The target is the molybdopterin synthase sulfur carrier subunit from Acetobacter: MSVTVLYFAALRERLGKSSETASLHDATTVGEWIAAQGRVDPALADAFAGSGAIRVAVNKTLADLHAPLTDGDELALFPPMTGG

The starting binder is an antibody Fv: VH: DVQLQESGPSLVKPSQTLSLTCSVTGDSLYQLLDSWIRKFPGNRLEYMGYVLYTGRSEYNPSLKSRISITRDTSKNQYYLDLNSVTTEDTATYYCANLLTGYWGQGTLVTVSA VL: DIVLTQSPATLSVTPGNSVSLSCRASQSIDNVLHWYQQKSHESPRLLIKFATRLESGIPSRFSGSGSGTDFTLSINSVETEDFGMYFCQQTRDSPDTFGGGTKLEIK

Backbone model:
């Protein structure tokens, strides 16, 4: 079971990575998946260890960490809002 | 600047439940991988488990049914309960966020009759 | 469980000299190995994550290398503030495990 992860905008540039395919890890939500995958994925860990709030989308729909995540989903990560 | 602080008793009798609180202050954005780790006499570290913002927990199998890690998001706290302790559970207990790398100062808990 | 073996157990060094600390895993953990420093009466401090990624605020005299089963923490030109315990940790396979530590002490 897997998810496709996309990194956008300044986050892509900062991390040097535009996409990857990763295991779902039995996660059922975005936040559960981030916790599991962040333990083995440097790009993901760097994204969520930083000071700004990362925005997420699942299958091109804006979401939050409580959003469901299932096999074959596309998870998009966006940098924090500037002008904050 | 995230700060973690352990609190709870420093002495627990065998067969009782060891209960600790981790209080988190500062700019904690995600509450991912809120964890407990302990350090035994002789400098051996043991990962105990974590709790997520959803309340889902994952535990070291060695602690199996004795451990419970829970949270109260309204208080920005998470907790360790370790049941049926023995003198072998004497250790310094740390709360830590394993994603951000912030650790508390640690609290020594002695299990003794 | 993945066993992490750190060597040497104790390393004596004169300030200004460079050292390397070893961590060996009982099976491949890819690059999922992290290094911590713990000074007397302090909590552990994350130095390096994923074998080579230096944490913000950590002096550049610290560096990490290795992958698979053999990992090294290097300290170029040791300073007096560097003495203390160093632990490696793997998070590749559950449960997370730590090495037994290397004590870095003044010669």
């Amino acid at each position: 079971m897997s998810v496709t992860v996309l990194y956008f905008a300044a986050l892509r540039e900062r991390l040097g990575k535009s996409s990857e395919t990763a295991s779902l890890h039995d996660a059922t939500t975005v936040g559960e998946w981030i916790a599991a995958q962040g333990r083995v994925d440097p790009a993901l860990a760097d994204a969520f260890a930083g000071s700004g709030a990362i925005r997420v989308a699942v299958n091109k729909t804006l979401a939050d960490l409580h959003a469901p995540l299932t096999d074959g989903d596309e998870l998009a990560l966006f940098p924090p809002m500037t002008g904050g | 600047d995230v700060q973690l602080q352990e609190s709870g008793p420093s002495l627990v009798k065998p067969s009782q439940t060891l209960s600790l609180t981790c209080s988190v202050t500062g700019d904690s954005l995600y509450q991912l991988l809120d964890s407990w780790i302990r350090k035994f006499p002789g400098n051996r570290l043991e990962y105990m488990g974590y709790v997520l913002y959803t309340g889902r927990s994952e535990y070291n199998p060695s602690l199996k049914s004795r451990i419970s890690i829970t949270r109260d998001t309204s208080k920005n706290q998470y907790y360790l309960d370790l049941n049926s302790v023995t003198t072998e559970d004497t250790a310094t207990y740390y709360c830590a966020n394993l994603l951000t790398g912030y650790w508390g100062q640690g609290t020594l808990v002695t299990v003794s009759a | 469980d993945i066993v992490l073996t750190q060597s040497p157990a104790t390393l004596s060094v004169t300030p200004g000299n460079s050292v390397s600390l070893s961590c060996r895993a009982s099976q491949s953990i890819d690059n999922v190995l992290h290094w911590y420093q713990q000074k007397s009466h302090e909590s552990p401090r994350l130095l390096i994550k994923f074998a080579t990624r230096l944490e913000s605020g950590i002096p550049s005299r610290f560096s990490g290398s290795g992958s698979g089963t053999d990992f090294t923490l290097s300290i170029n030109s040791v300073e007096t503030e560097d003495f203390g315990m160093y632990f490696c940790q793997q998070t590749r396979d559950s449960p997370d495990t730590f090495g037994g530590g290397t004590k870095l002490e003044i010669k």

The site spans the target's helical residues from Gly31 to Ala49 and loop residues including Gly52 to Ile54, Leu65 and His66. Binder residues are marked HC (heavy chain) or LC (light chain) and numbered sequentially along each chain; unmarked residues are the target's. All structures here are modeled, so every effect on binding is a prediction, not a measurement.

## LC position 50

LC Phe50, in CDR-L2, lies against Arg39 through Pro42 and Ala45. Would changing it to Leu help or hurt the interaction?

Hurt, and badly, the prediction says. No reliable complex emerges. Leucine keeps the hydrophobic character but probably cannot cover this stretch as a broad, flat ring does.

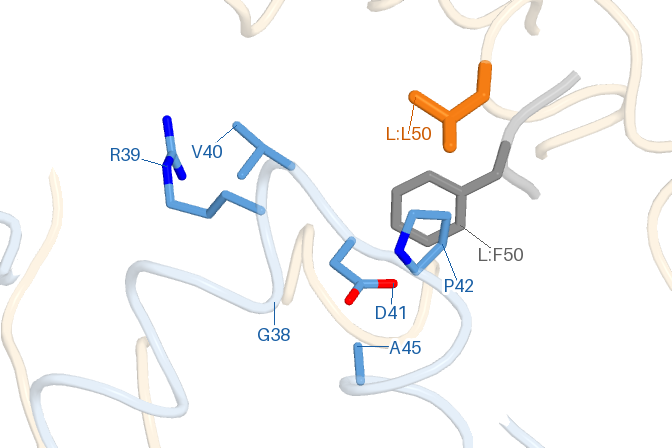
LC Phe50 to Leu near Arg39, Val40 and Pro42, with the old side chain gray, the new one orange and target residues blue. Throughout, dashed lines are the polar contacts of just the one model drawn; the text goes by what most predictions agree on, which may be fewer bonds.

## HC 53 with LC 53 and 91

HC Tyr53 hydrogen-bonds to Thr29 and the Gly31 and Leu65 backbones. LC Arg53 touches Pro42 and pairs with Asp46, while LC Thr91 hydrogen-bonds to the Arg39 backbone. Do HC Tyr53 to Phe, LC Arg53 to Phe and LC Thr91 to Trp strengthen binding?

No, predicted binding gets much weaker, and the pose is uncertain. Each mutation removes a polar group and tryptophan adds bulk, but their effects cannot be separated.

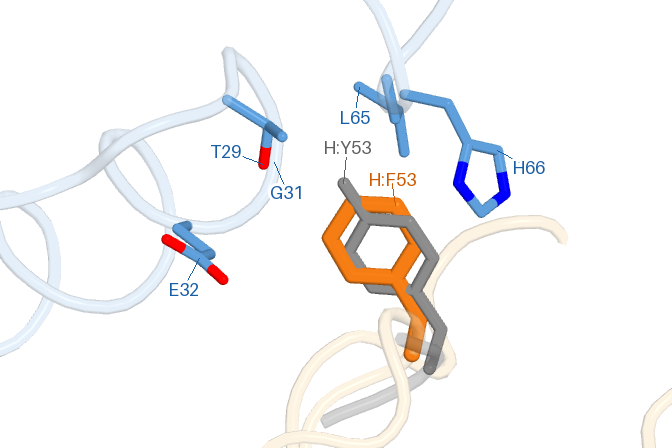
HC Tyr53 to Phe near Thr29, Gly31 and Leu65.

## Across the heavy-chain loops

HC Leu33 touches Ala35 and Arg39, HC Tyr53 sits by Gly31, Leu65 and His66, and HC Leu99 meets Ala45 and Phe48. With HC Leu33 to Asp, HC Tyr53 to Leu and HC Leu99 to Tyr, is the mutant a stronger or weaker binder?

Far weaker in the model, which finds no convincing placement. Burying a charge against Ala35 or crowding Phe48 could be responsible.

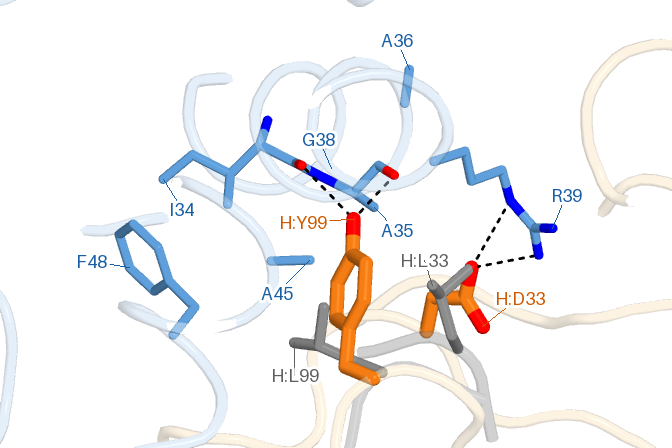
HC Leu99 to Tyr and HC Leu33 to Asp near Ala35, Arg39, Ala45 and Phe48.

## HC positions 30, 32 and 52

HC Tyr30 rests on Phe48 and Leu65 and hydrogen-bonds to the Gly52 and Ile54 backbones. HC Leu32 touches Ile34, and HC Leu52 touches Glu32 and Ala35. Would HC Tyr30 to Arg, HC Leu32 to Ile and HC Leu52 to Ser help or hurt?

They are predicted to hurt severely, leaving no dependable pose. Arginine and serine may be too polar for these largely hydrophobic contacts.

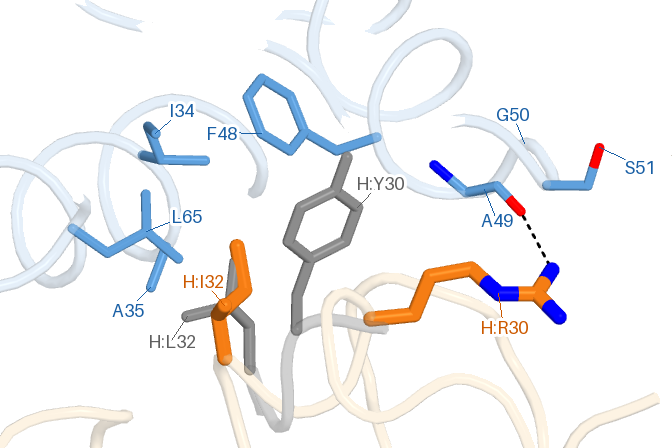
HC Tyr30 to Arg and HC Leu32 to Ile near Ile34, Phe48 and Leu65.

## Aliphatic side chains

HC Leu32 and HC Leu52 line the helix around Ile34, and LC Val32 touches Val40. Do HC Leu32 to Ile, HC Leu52 to Ile and LC Val32 to Ala strengthen binding?

Yes, predicted binding strengthens, and this mutant becomes the current lead. HC Ile32 reaches Ala35 and Leu65 as well as Ile34. HC Ile52 keeps only Glu32, while HC Tyr50 now meets Ala35. LC Ala32 just grazes Arg39. Isoleucine's branching may fit the helix better, though no mutation is tested alone.

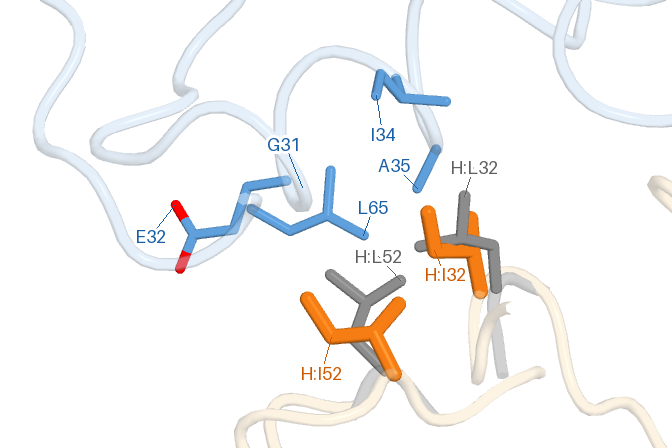
HC Leu32 to Ile and HC Leu52 to Ile near Glu32, Ile34, Ala35 and Leu65.

## HC 53 and CDR-L3

HC Tyr53 still hydrogen-bonds to the Gly31 and Leu65 backbones; LC Asp93 and LC Ser94 have no lasting contacts. With HC Tyr53 to Arg, LC Asp93 to Thr and LC Ser94 to Asp, is the mutant stronger or weaker than the current lead?

Neither: it is predicted to be about on par, and is set aside. HC Arg53 touches only Leu65, LC Thr93 brushes Arg39, and LC Asp94 forms a salt bridge with Arg39. Gains and losses may cancel.

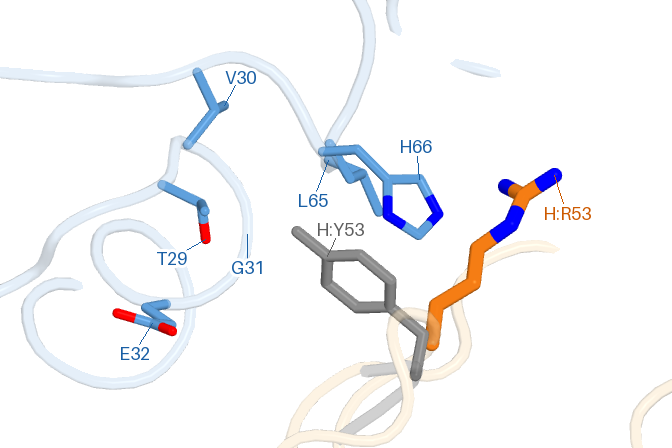
HC Tyr53 to Arg near Gly31, Leu65 and His66.

## HC 56 with LC 91 and 92

HC Arg56 forms a salt bridge with Glu32, LC Thr91 holds Arg39, and LC Arg92 skims Val40. Would HC Arg56 to Asp, LC Thr91 to Tyr and LC Arg92 to Lys help or hurt?

Hurt considerably, by prediction, with no trustworthy pose. Aspartate could repel Glu32, and tyrosine may be too large beside Arg39.

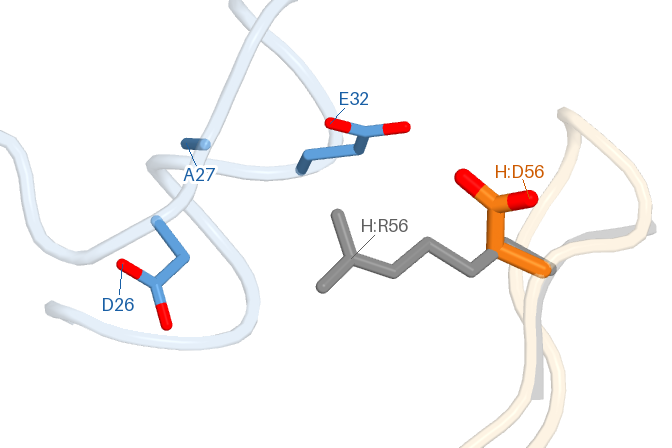
HC Arg56 to Asp, laid onto the earlier design's pose, near Asp26, Ala27 and Glu32.

## HC position 27

HC Asp27, in CDR-H1, makes no sustained target contact. Does changing it to Gln strengthen binding?

No, predicted binding stays about the same, and the current lead stands. Glutamine also stays clear of the target, which probably explains the result. HC Tyr30 loses its packing on Ile54, and HC Ile32 on Leu65, without evident cost.

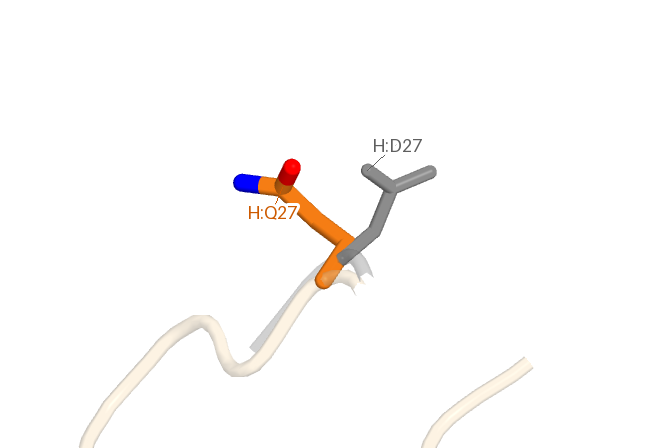
HC Asp27 to Gln, with no target residue close enough to draw.

## HC positions 27, 53 and 56

HC Asp27 is off the target, HC Tyr53 bonds to Gly31 and Leu65, and HC Arg56 pairs with Glu32. With HC Asp27 to Gln, HC Tyr53 to Arg and HC Arg56 to His, is the mutant stronger or weaker?

Stronger, as computed, so it becomes the current lead. HC His56 rests on Glu32 without a salt bridge, HC Arg53 grazes Leu65, and HC Gln27 grazes Ser51. HC Ile52 gains Gly31, and HC Thr54 gains Leu65 as HC Ile32 loses it. CDR-H2 may settle more snugly, but no single mutation can take the credit.

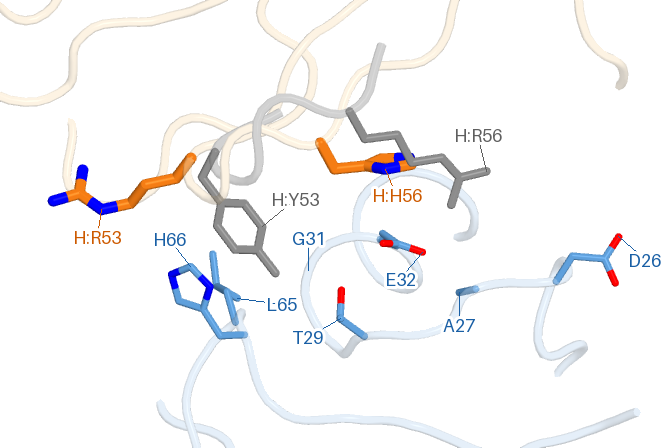
HC Tyr53 to Arg and HC Arg56 to His near Gly31, Glu32 and Leu65.

## LC position 93

LC Asp93 now brushes Arg39. Would changing it to Gly help or hurt?

Neither, really, in the prediction, and the mutation is not kept. Glycine makes similarly faint contact, suggesting this side chain contributes little.

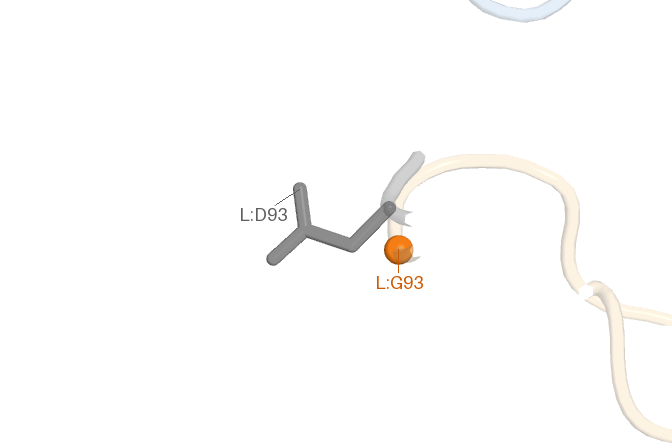
LC Asp93 to Gly, with no target residue close enough to draw.

## CDR-H1 with LC 93

HC Tyr30 contacts Phe48, Ala53, Ile54 and Leu65, hydrogen-bonding to the Ile54 backbone. HC Leu33 touches Ala35 and Arg39, which LC Asp93 skims. Do HC Tyr30 to Phe, HC Leu33 to Ile and LC Asp93 to Leu strengthen binding?

No, predicted binding gets weaker. HC Phe30 shifts to Ser51, Gly52 and Ala53, HC Ile33 loses Arg39, and LC Leu93 has no stable contact. The unreplaced hydrogen bond and the lost packing are plausible causes.

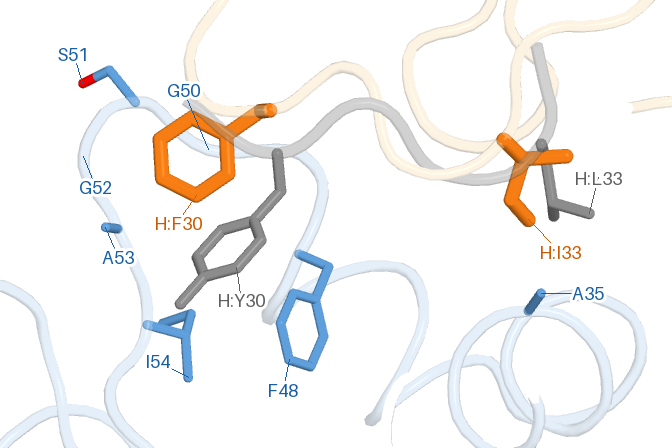
HC Tyr30 to Phe and HC Leu33 to Ile near Ala35, Phe48 and Ser51 through Ile54.

## HC 30 and 50 with LC 96

HC Tyr30 bonds to Ile54, HC Tyr50 covers Ala35, and LC Asp96 forms a salt bridge with Arg39. With HC Tyr30 to Arg, HC Tyr50 to Ser and LC Asp96 to Phe, is the mutant stronger or weaker?

Much weaker, the model predicts, with no clear pose. Two aromatic side chains and a charge pair go together, and any could matter.

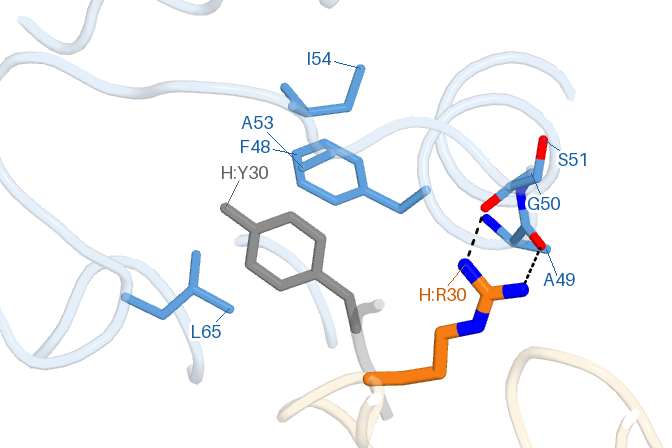
HC Tyr30 to Arg near Phe48, Ile54 and Leu65.

## HC position 50

HC Tyr50 lies against Ala35. Would changing it alone to Ser help or hurt?

Hurt greatly, by prediction. Serine leaves Ala35 and only skims Arg39. HC Tyr47 gains a hydrogen bond and HC Glu58 a salt bridge to Arg39, and HC Arg53 settles on Leu65, yet these do not compensate. The ring probably fills space that serine leaves empty.

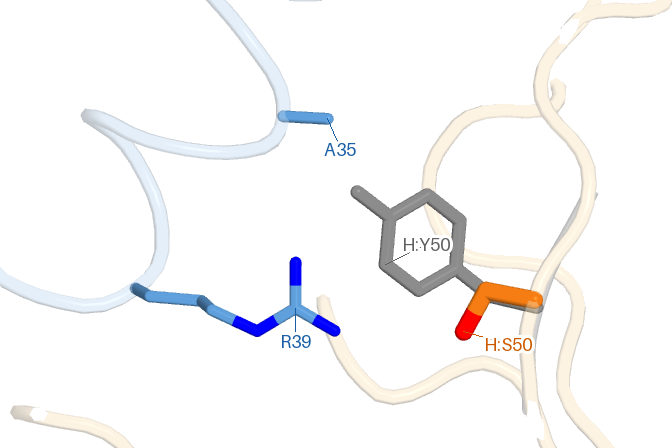
HC Tyr50 to Ser near Ala35 and Arg39.

## CDR-H2 with LC 94

HC Arg53 grazes Leu65, HC His56 rests on Glu32, and LC Ser94 now hydrogen-bonds to Arg39. Do HC Arg53 to Asn, HC His56 to Leu and LC Ser94 to Gly strengthen binding?

No, predicted binding drops sharply, and the placement is unreliable. Leucine may suit acidic Glu32 poorly, and glycine has no hydroxyl to offer Arg39.

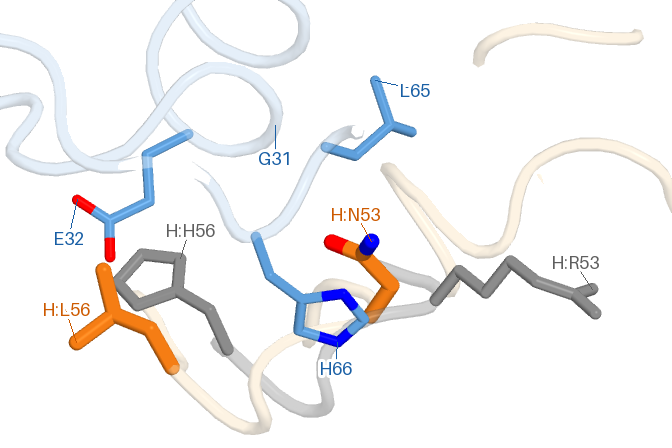
HC His56 to Leu and HC Arg53 to Asn near Glu32, Leu65 and His66.

## HC position 30

HC Tyr30 sits among Phe48, Ala53, Ile54 and Leu65, bonded to the Ile54 backbone. Is the HC Tyr30 to Trp mutant stronger or weaker than the current lead?

Stronger in the prediction, and it takes the lead. Tryptophan itself only brushes Phe48, Ala49 and Gly50. Its neighbor HC Gln31 now meets Phe48 and Ala53 and takes over the Ile54 hydrogen bond. The gain likely comes from this rearrangement, which is not seen with phenylalanine.

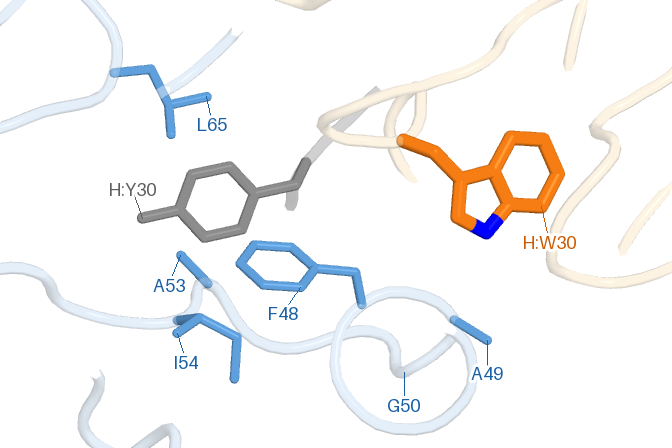
HC Tyr30 to Trp near Phe48, Ala49, Gly50 and Ile54.

## LC positions 92, 93 and 96

LC Arg92 skims Val40, LC Asp93 skims Arg39, and LC Asp96 pairs with Arg39. Would LC Arg92 to Tyr, LC Asp93 to Ser and LC Asp96 to Ala help or hurt?

Hurt heavily, as modeled, with no credible pose. Losing the salt bridge is the likeliest cause, though it is not isolated.

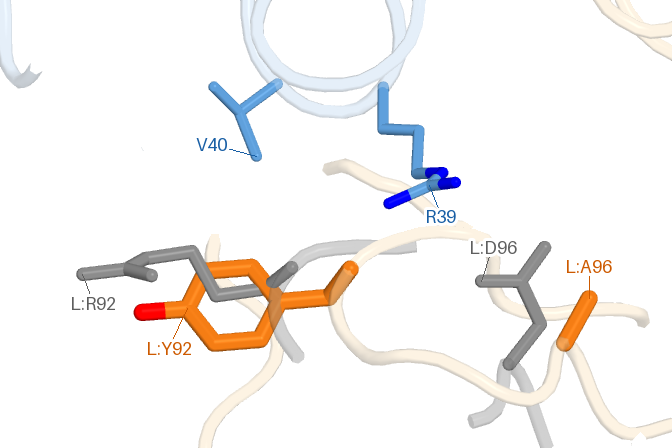
LC Arg92 to Tyr and LC Asp96 to Ala near Arg39 and Val40.

## The final design and the target's preferences

The best design overall is the HC Trp30 mutant: VH: DVQLQESGPSLVKPSQTLSLTCSVTGQSLWQILDSWIRKFPGNRLEYMGYVIRTGHSEYNPSLKSRISITRDTSKNQYYLDLNSVTTEDTATYYCANLLTGYWGQGTLVTVSA VL: DIVLTQSPATLSVTPGNSVSLSCRASQSIDNALHWYQQKSHESPRLLIKFATRLESGIPSRFSGSGSGTDFTLSINSVETEDFGMYFCQQTRDSPDTFGGGTKLEIK

It also carries HC Gln27, HC Ile32, HC Ile52, HC Arg53, HC His56 and LC Ala32. Its interface is modeled with confidence, and it is predicted to bind far better than the starting antibody.

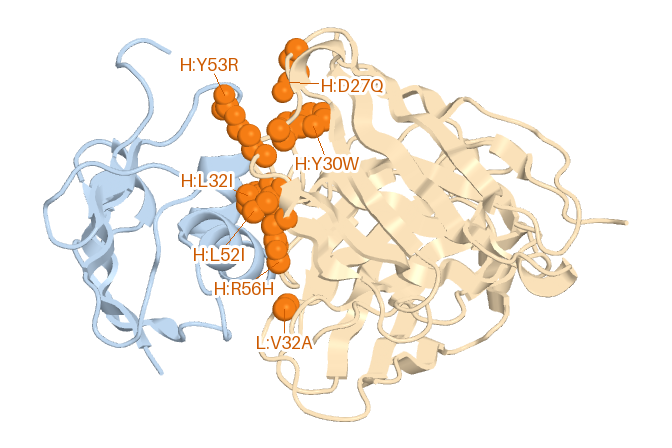
The final complex, with the target pale blue, the binder pale orange and side chains that differ from the start as orange spheres.

The predictions favor aromatic rings at LC Phe50, over Arg39 to Ala45, and at HC Tyr50, over Ala35. These have the clearest support, since replacing either alone is very costly. They also favor HC Trp30, apparently because it lets HC Gln31 hydrogen-bond to the Ile54 backbone.

Other preferences rest on combined mutations. Aliphatic HC Ile32, HC Leu33, HC Ile52 and HC Leu99 cover the helical surface from Gly31 to Ala49. Arg39 is best met by small, polar LC Thr91 and acidic LC Asp96, while Glu32 accepts HC His56 without a salt bridge. HC 27 and LC 93 tolerate the single changes tried.

The predictions argue against shrinking either position 50 ring and, more tentatively, against charge at HC 30 or HC 33, aspartate or leucine at HC 56, bulk at LC 91, and removing the acid at LC 96.